# Shaping a minibinder against the DNA-binding protein HU

A phenylalanine on one strand of the DNA-binding protein HU offered its ring to the starting design, a 63-residue minibinder. Elsewhere in the site, the target's helices presented a broad nonpolar surface edged with charged residues.

Target sequence: MVKTELLGRMVEKLEGKEVKVSKKDMDAIYSAVLETVAEVVKEEGKLTTPIGTFKNTTRGARVGRNPRSGEEIQIAESHALTFKQSKAVKEQFNK

Starting binder sequence: GPKKTPAEIIAFARSHIRWNLKNGPELADVDDDEDFSEDEPDGMPFGEEAFGMMMMYLIDQMQ

This is the structural model for those sequences.
């Protein structure tokens, strides 16, 4: 699913709640939520929600491997937001 | 009351995220599993499904 499709679904869901939001405003809301999650995870290390857990994973510089080509690649140190879905959501999703 | 302005929606989302921070550790156990061993590109591609679920969840929590 790409961002544009997600924004459209969010607009539709809000319209179902009788809330009108322009695409520009929805993009701002999406960005603010993303930033808030990242801020909380960066401050606390993780954020646990009913849908799952977001974690701040710090990856040190290393040599990785492109699983498709097998080519070794140089990976710089980076911070990544990872997500692990909760069992409750998995069961809900597979209903 | 209904949350109708973008600013109110953002404020709700931030408050609800902070509420989960306060109550989340008591609601779910999280093992320190290695979730991913592959590279993640910068930007949005990894988080879209997770953030989509988060957004739908937050919207669902609005009255």
């Amino acid at each position: 699913m790409v961002k544009t499709e997600l924004l459209g679904r969010m607009v539709e869901k809000l319209e179902g709640k009788e809330v009108k939001v322009s695409k520009k405003d929805m993009d701002a809301i999406y960005s603010a939520v993303l930033e808030t999650v990242a801020e909380v995870v960066k401050e606390e290390g993780k954020l646990t929600t009913p849908i799952g857990t977001f974690k701040n994973t710090t990856r040190g510089a290393r040599v990785g491997r492109n699983p498709r080509s097998g080519e070794e690649i140089q990976i710089a140190e980076s911070h990544a937001l990872t997500f692990k879905q909760s069992k409750a959501v998995k069961e809900q999703f597979n209903k | 009351g209904p949350k109708k302005t973008p600013a109110e929606i953002i404020a709700f989302a931030r408050s609800h995220i902070r509420w989960n921070l306060k109550n989340g550790p008591e609601l779910a156990d999280v093992d320190d599993d290695e979730d991913f061993s592959e590279d993640e590109p910068d930007g949005m591609p990894f988080g879209e499904e997770a953030f989509g679920m988060m957004m739908m969840y937050l919207i669902d929590q609005m009255q």

All structures and binding changes described here were computed predictions, not observations. Each variant was built on the running best and compared with it, and every swap was made in the binder.

## 1. E48L and F51G

In the binder's second helix, Glu48 touched target Val2 and Lys3, hydrogen-bonding to the latter's backbone, while Phe51 lay against target Tyr30 and Leu34. The variant outperformed the starting design in predicted binding, and both swaps were kept.

Leu48 additionally reached target Leu6 and Tyr30, with a backbone hydrogen bond to the tyrosine. Gly51 made little contact, but binder Phe46 gained target Val37, and binder Met55 gained target Met26 and Ile29. Leucine probably suited this nonpolar patch, and removing the ring may have let neighbours settle, though neither swap was tested alone.

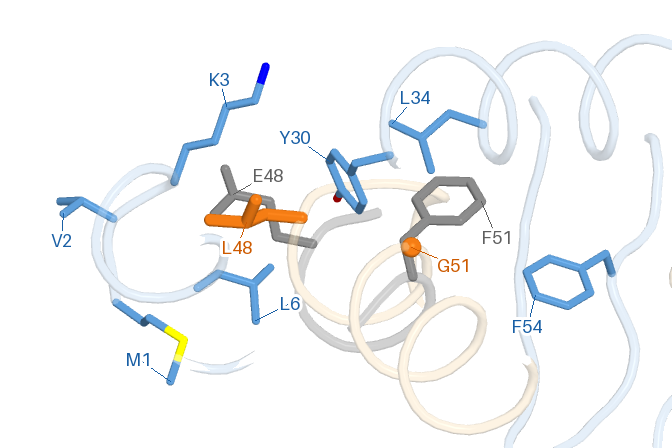
E48L and F51G, with old side chains in gray, new ones in orange, and target residues including Leu6, Tyr30 and Leu34 in blue. The close-ups each come from a single predicted structure, whose polar contacts are dashed; the text follows the consensus of the predictions, so the two can differ.

## 2. P6F and F46I

Pro6, in the binder's first helix, touched target Asp25 and Ile29. Loop residue Phe46 sat among target Leu34, Val37, Phe54 and Leu81. Put simply, the swaps were predicted to make the binder stick less tightly.

Phe6 added target Ala28. Ile46 kept its backbone bond to Leu81 but traded Leu34 and Val37 for target Thr82 and Phe83. Isoleucine may have been too short to bridge helix and strands.

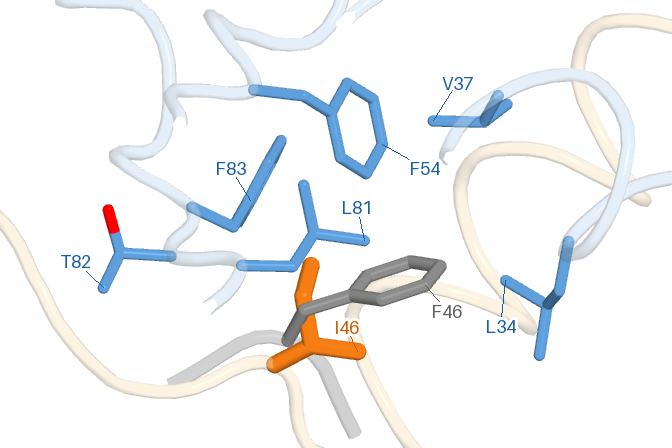
F46I among target Leu34, Val37, Phe54 and Leu81.

## 3. L21F and Y57F

First-helix Leu21 met target Val40, Glu44 and Leu47, and second-helix Tyr57 met target Pro50 and Ile51. Following these swaps, the modelled complex showed impaired binding.

Phe57 kept the same partners, whereas Phe21 left Val40 and Glu44 for target Thr49 and Pro50. The larger side chain perhaps fitted poorly, although losing the tyrosine hydroxyl could also have mattered.

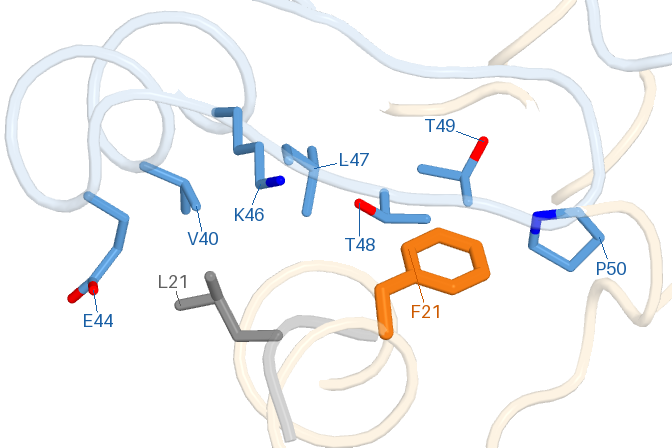
L21F beside target Val40, Glu44, Leu47 and Pro50.

## 4. G43V

Gly43, in the binder's short strand, only grazed target Phe83. The G43V variant's predicted binding surpassed that of the running best, and the swap was carried forward.

Val43 rested against target Lys84, binder Asp42 gained a backbone hydrogen bond with target Gln85, and binder Phe36 reached target Thr53. Valine favors an extended backbone far more than flexible glycine does, so it probably steadied the pairing between binder and target strands.

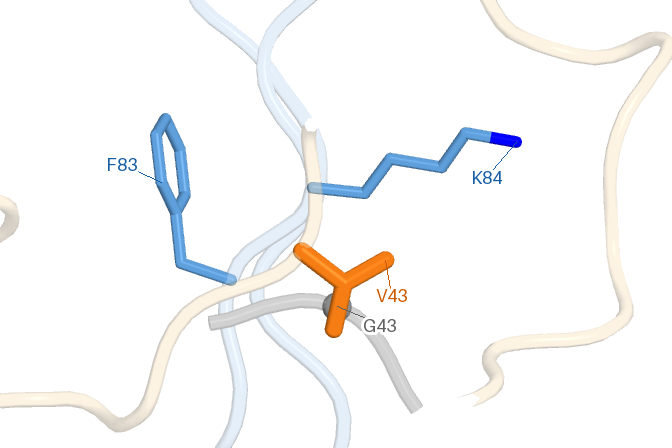
G43V next to target Phe83 and Lys84.

## 5. I9S and L58W

Ile9 in the first helix touched target Ile29, and Leu58 in the second touched target Val33. In short, the binder was expected to hold on far less tightly.

No reliable bound arrangement emerged. Serine may have removed needed nonpolar surface, tryptophan may have crowded the target helix, or both.

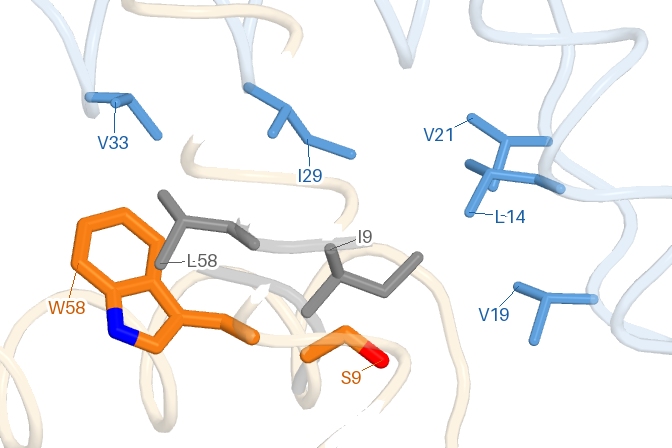
I9S and L58W near target Leu14, Ile29 and Val33.

## 6. F46V and I59W

Binder Phe46 spanned target Leu34, Val37, Phe54 and Leu81, while second-helix Ile59 nestled against target Met10, Lys13 and Leu14. After these swaps, computed binding was severely impaired.

The binder could not be placed with confidence. Valine plausibly underfilled the phenylalanine's space, as isoleucine may have done, and tryptophan may have overfilled position 59.

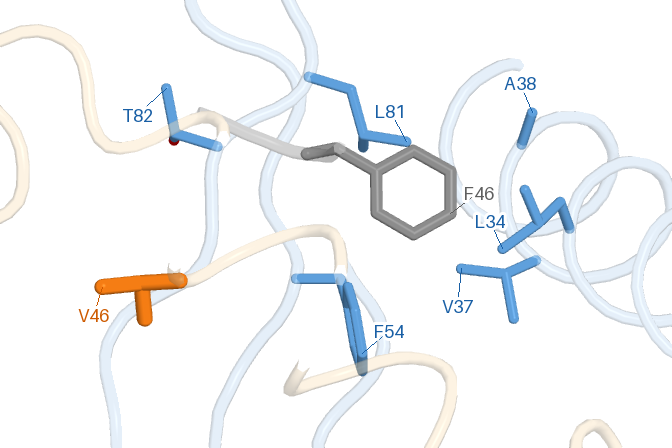
F46V laid onto the earlier design's pose, with target Leu34, Val37, Phe54 and Leu81.

## 7. L48Y and M53Q

In the second helix, Leu48 contacted target Val2, Lys3, Leu6 and Tyr30, and Met53 contacted target Phe83 and Gln85. The variant's predicted binding paralleled the running best, which stayed in place.

Tyr48 gave up Val2 and Leu6 for target Leu34 but retained the backbone bond to Tyr30. Gln53 left Phe83 and hydrogen-bonded to Gln85. Gains and losses may have cancelled.

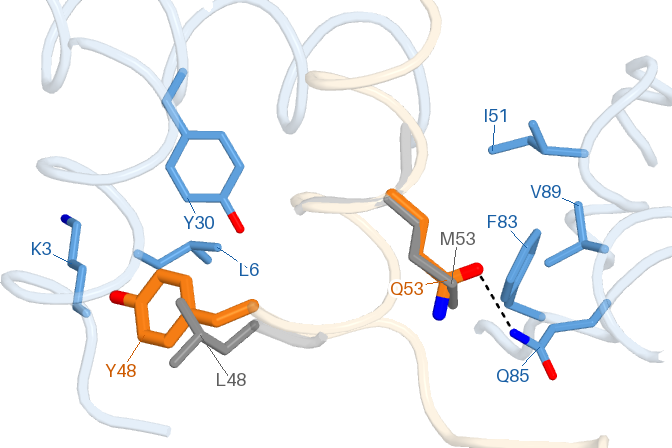
L48Y and M53Q with target Lys3, Tyr30, Phe83 and Gln85.

## 8. K4Y and A50E

Lys4, in the binder's opening loop, touched target Val19, and second-helix Ala50 faced target Phe83. Put simply, the swaps loosened the binder's predicted grip.

Both new residues kept those partners, but the backbone bond between binder Asp42 and target Gln85 disappeared. A larger, charged side chain against the phenylalanine may have disturbed the nearby strand pairing, though Tyr4 could not be excluded.

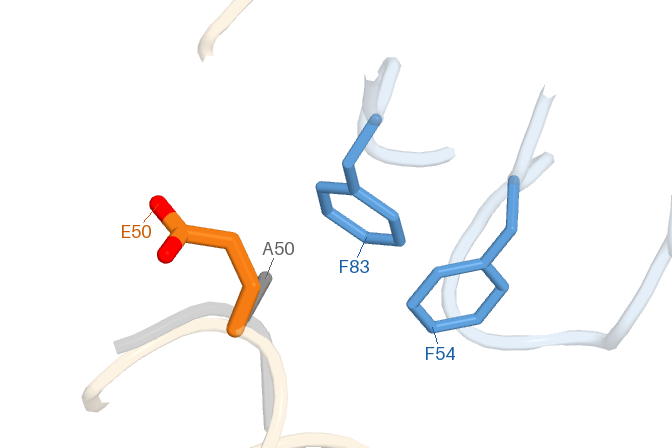
A50E beside target Phe54 and Phe83.

## 9. R18M and L48M

First-helix Arg18 formed a salt bridge with target Glu39 and touched Val40, while binder Leu48 covered the patch around target Leu6 and Tyr30. Following the swaps, the complex showed essentially unchanged predicted binding, and neither was kept.

Met18 lost the bridge, while Met48 preserved most of leucine's contacts. Either the bridge was dispensable or a new one, between binder Asp32 and target Lys46, perhaps compensated.

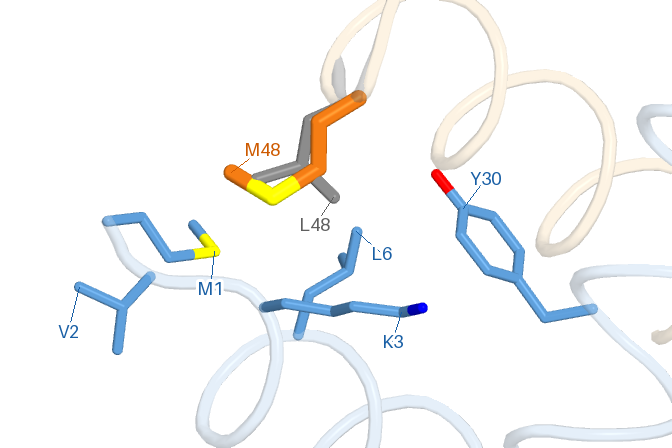
L48M with target Val2, Lys3, Leu6 and Tyr30.

## 10. P2K and M44L

Pro2, in the opening loop, had no lasting target contact. Strand residue Met44 leaned on target Phe83 and hydrogen-bonded with it, backbone to backbone. This variant underperformed the running best in modelled binding.

Lys2 merely brushed target Glu18 and Val19. Leu44 held the backbone bond but lost the packing against Phe83, which seemed the likelier cost.

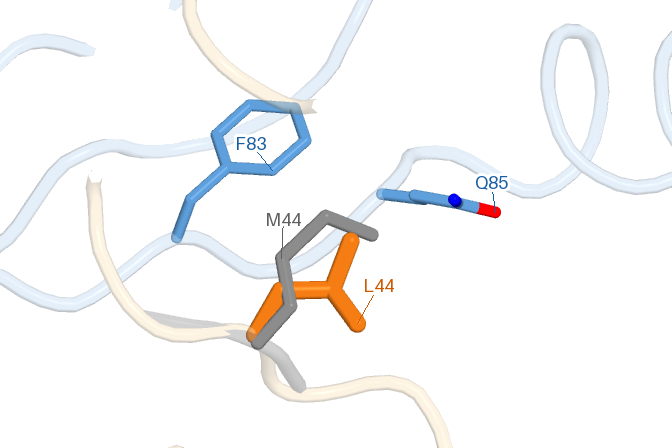
M44L beside target Phe83 and Gln85.

## 11. R18N and I59Y

Binder Arg18 engaged target Glu39 and Val40, and binder Ile59 met target Met10, Lys13 and Leu14. Simply stated, the binder was predicted to stick much less tightly.

There was no trustworthy pose to inspect. Since losing Arg18 had been tolerated once, suspicion fell on position 59, where both aromatic replacements accompanied large losses, though neither was isolated.

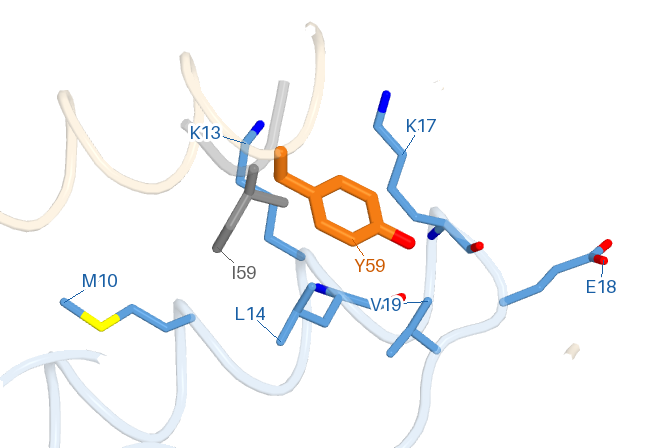
I59Y laid onto the earlier design's pose, with target Met10, Lys13 and Leu14.

## 12. I17T and G24M

In the first helix, Ile17 pressed against target Thr36 and Val37, and Gly24 scarcely reached target Thr48. With these swaps, the complex showed greatly impaired predicted binding.

Thr17 kept its partners and Met24 reached target Pro50, but binder Lys4, Pro6 and Arg14 lost their packing on target Val19, Ile29 and Thr36, respectively. Either a polar residue in the nonpolar face or added bulk at position 24 may have unseated the helix.

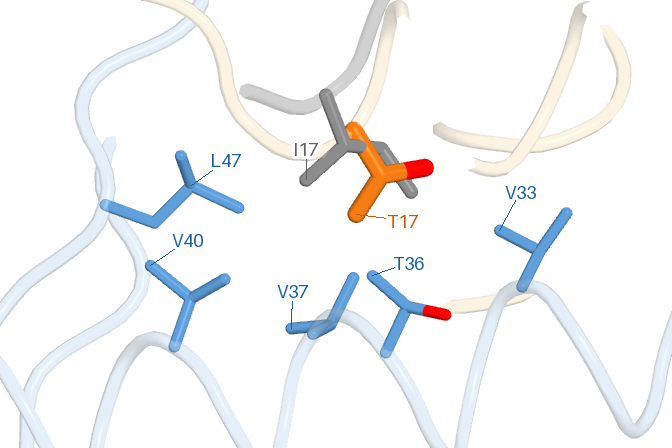
I17T among target Val33, Thr36, Val37 and Val40.

## 13. N20L and E40N

First-helix Asn20 touched target Thr49, and loop residue Glu40 formed a salt bridge with target Lys84. The variant's computed binding outperformed the running best, and both swaps were carried forward.

Leu20 stayed on Thr49, while Asn40 hardly contacted Lys84. Binder Pro25 gained target Thr48, and binder Asp33 formed salt bridges with target Lys46 and Lys55. Leucine may have better suited the threonine's methyl group, or the loop may have found better charge pairings; the contributions could not be separated.

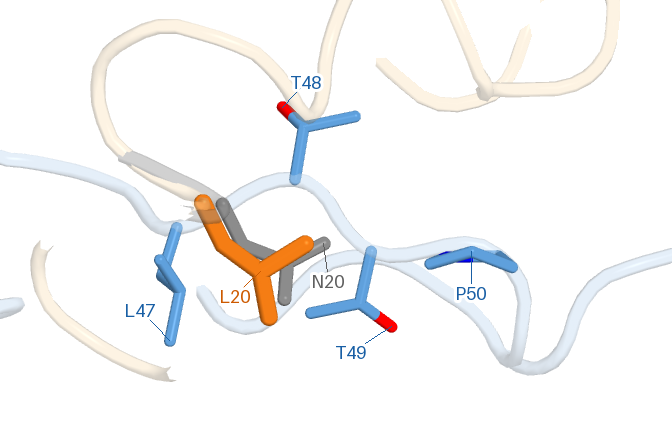
N20L beside target Leu47, Thr48, Thr49 and Pro50.

## 14. L21A and M44V

Binder Leu21 lay on target Val40, Glu44 and Leu47, and binder Met44 on target Phe83. Put simply, the binder was predicted to stick about as before, so the running best stood.

Ala21 made only faint contact, suggesting that this position tolerated shrinking better than enlargement. Val44, unlike leucine earlier, preserved both the backbone bond and the packing with Phe83.

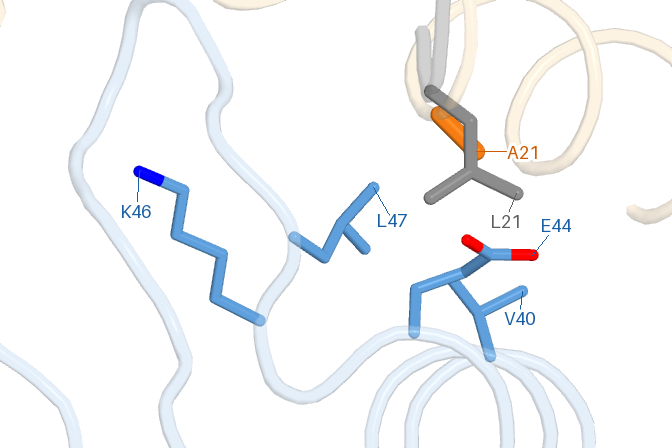
L21A near target Val40, Glu44 and Leu47.

## 15. I9W and M54N

Binder Ile9 touched target Ile29, and second-helix Met54 lay among target Thr49, Ile51 and Phe54. Following the swaps, predicted binding fell sharply.

The binder's placement was too uncertain to assign contacts. Tryptophan may have been too bulky, and asparagine may have buried a polar amide without partners. Both replacements of Ile9 accompanied large losses, but each had a plausible accomplice.

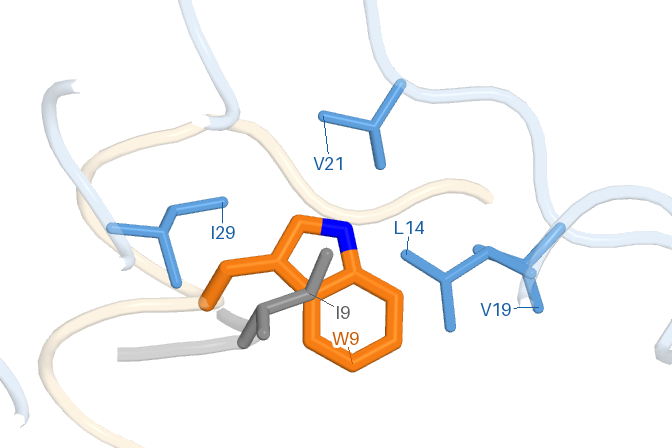
I9W with target Leu14, Val19, Val21 and Ile29.

## 16. P25E and F36V

First-helix Pro25 touched target Thr48, and loop residue Phe36 covered target Thr53, Lys55, Thr57 and Lys84. The variant's predicted binding fell short of the running best.

Glu25 formed a salt bridge with target Lys46, but binder Asp33 and Arg18 lost theirs. Val36 no longer reached either threonine, suggesting that a broad ring covered these strands better.

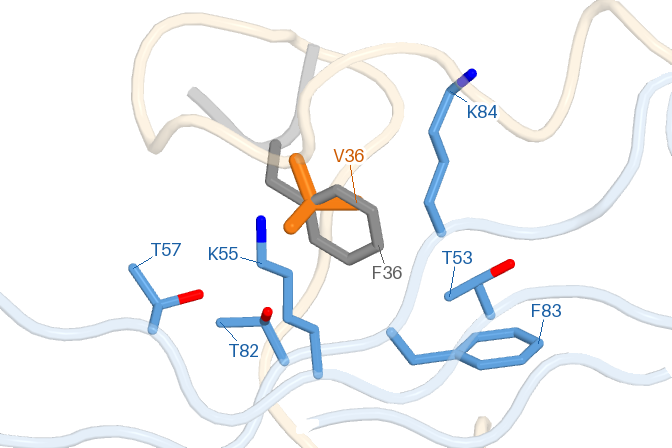
F36V against target Thr53, Lys55, Thr57 and Lys84.

## 17. D29A and F36K

In the binder's long loop, Asp29 skimmed target Lys87 and Ala88, while Phe36 lay across the threonine and lysine patch just described. In brief, the swaps were expected to make the binder stick less tightly.

Neither new residue held a steady contact. Target Lys55 and Lys84 may have repelled Lys36, and removing Asp29 may also have weakened attraction to this positive surface.

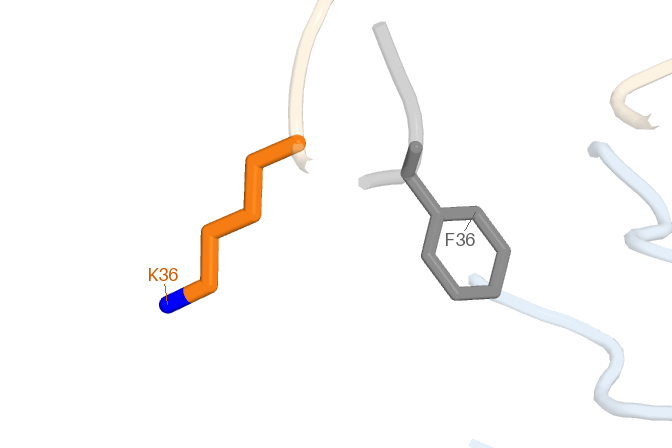
F36K with the old binder laid onto the new pose and no target residue close enough to draw.

## The overall best design

Variant 13 ranked highest. It carried E48L, F51G, G43V, N20L and E40N, and its predicted binding was far better than the starting design's, with a confidently modelled interface.

Final binder sequence: GPKKTPAEIIAFARSHIRWLLKNGPELADVDDDEDFSEDNPDVMPFGLEAGGMMMMYLIDQMQ

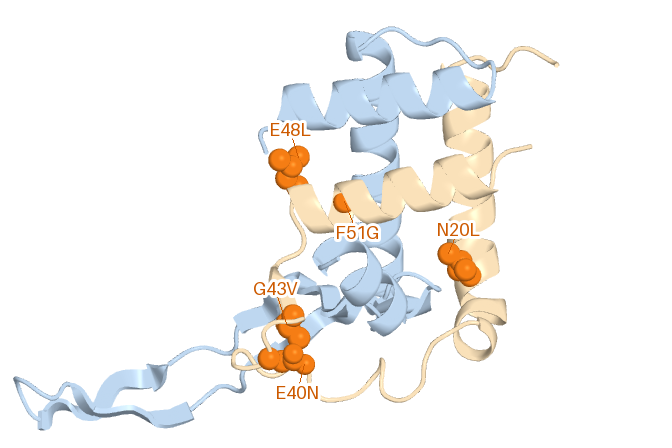
The whole final complex, with the target in pale blue, the binder in pale orange, and side chains that differ from the start as orange spheres.

## What HU wanted from a binder

The predictions favored medium-sized nonpolar side chains on the binder's helices: Ile9, Ile17, Leu58 and Ile59 against the target's helices, and Leu20 and Met54 near target Thr49. Position 48 accepted leucine, methionine or tyrosine alongside Gly51. In the binder's loops, phenylalanine was preferred at positions 36 and 46, and acidic Asp33 paired with target lysines.

Around target Phe83, the predictions favored strand-forming Val43, a side chain at binder position 44 that stayed against the ring, and small Ala50. Only Val43 was tested alone, so the other preferences remained inferences.

The binder changes to avoid, by the same predictions, were large aromatics at positions 9, 21, 58 and 59, polar residues at 9, 17 and 54, smaller side chains at 36 and 46, a negative charge at 50, and a positive charge at 36.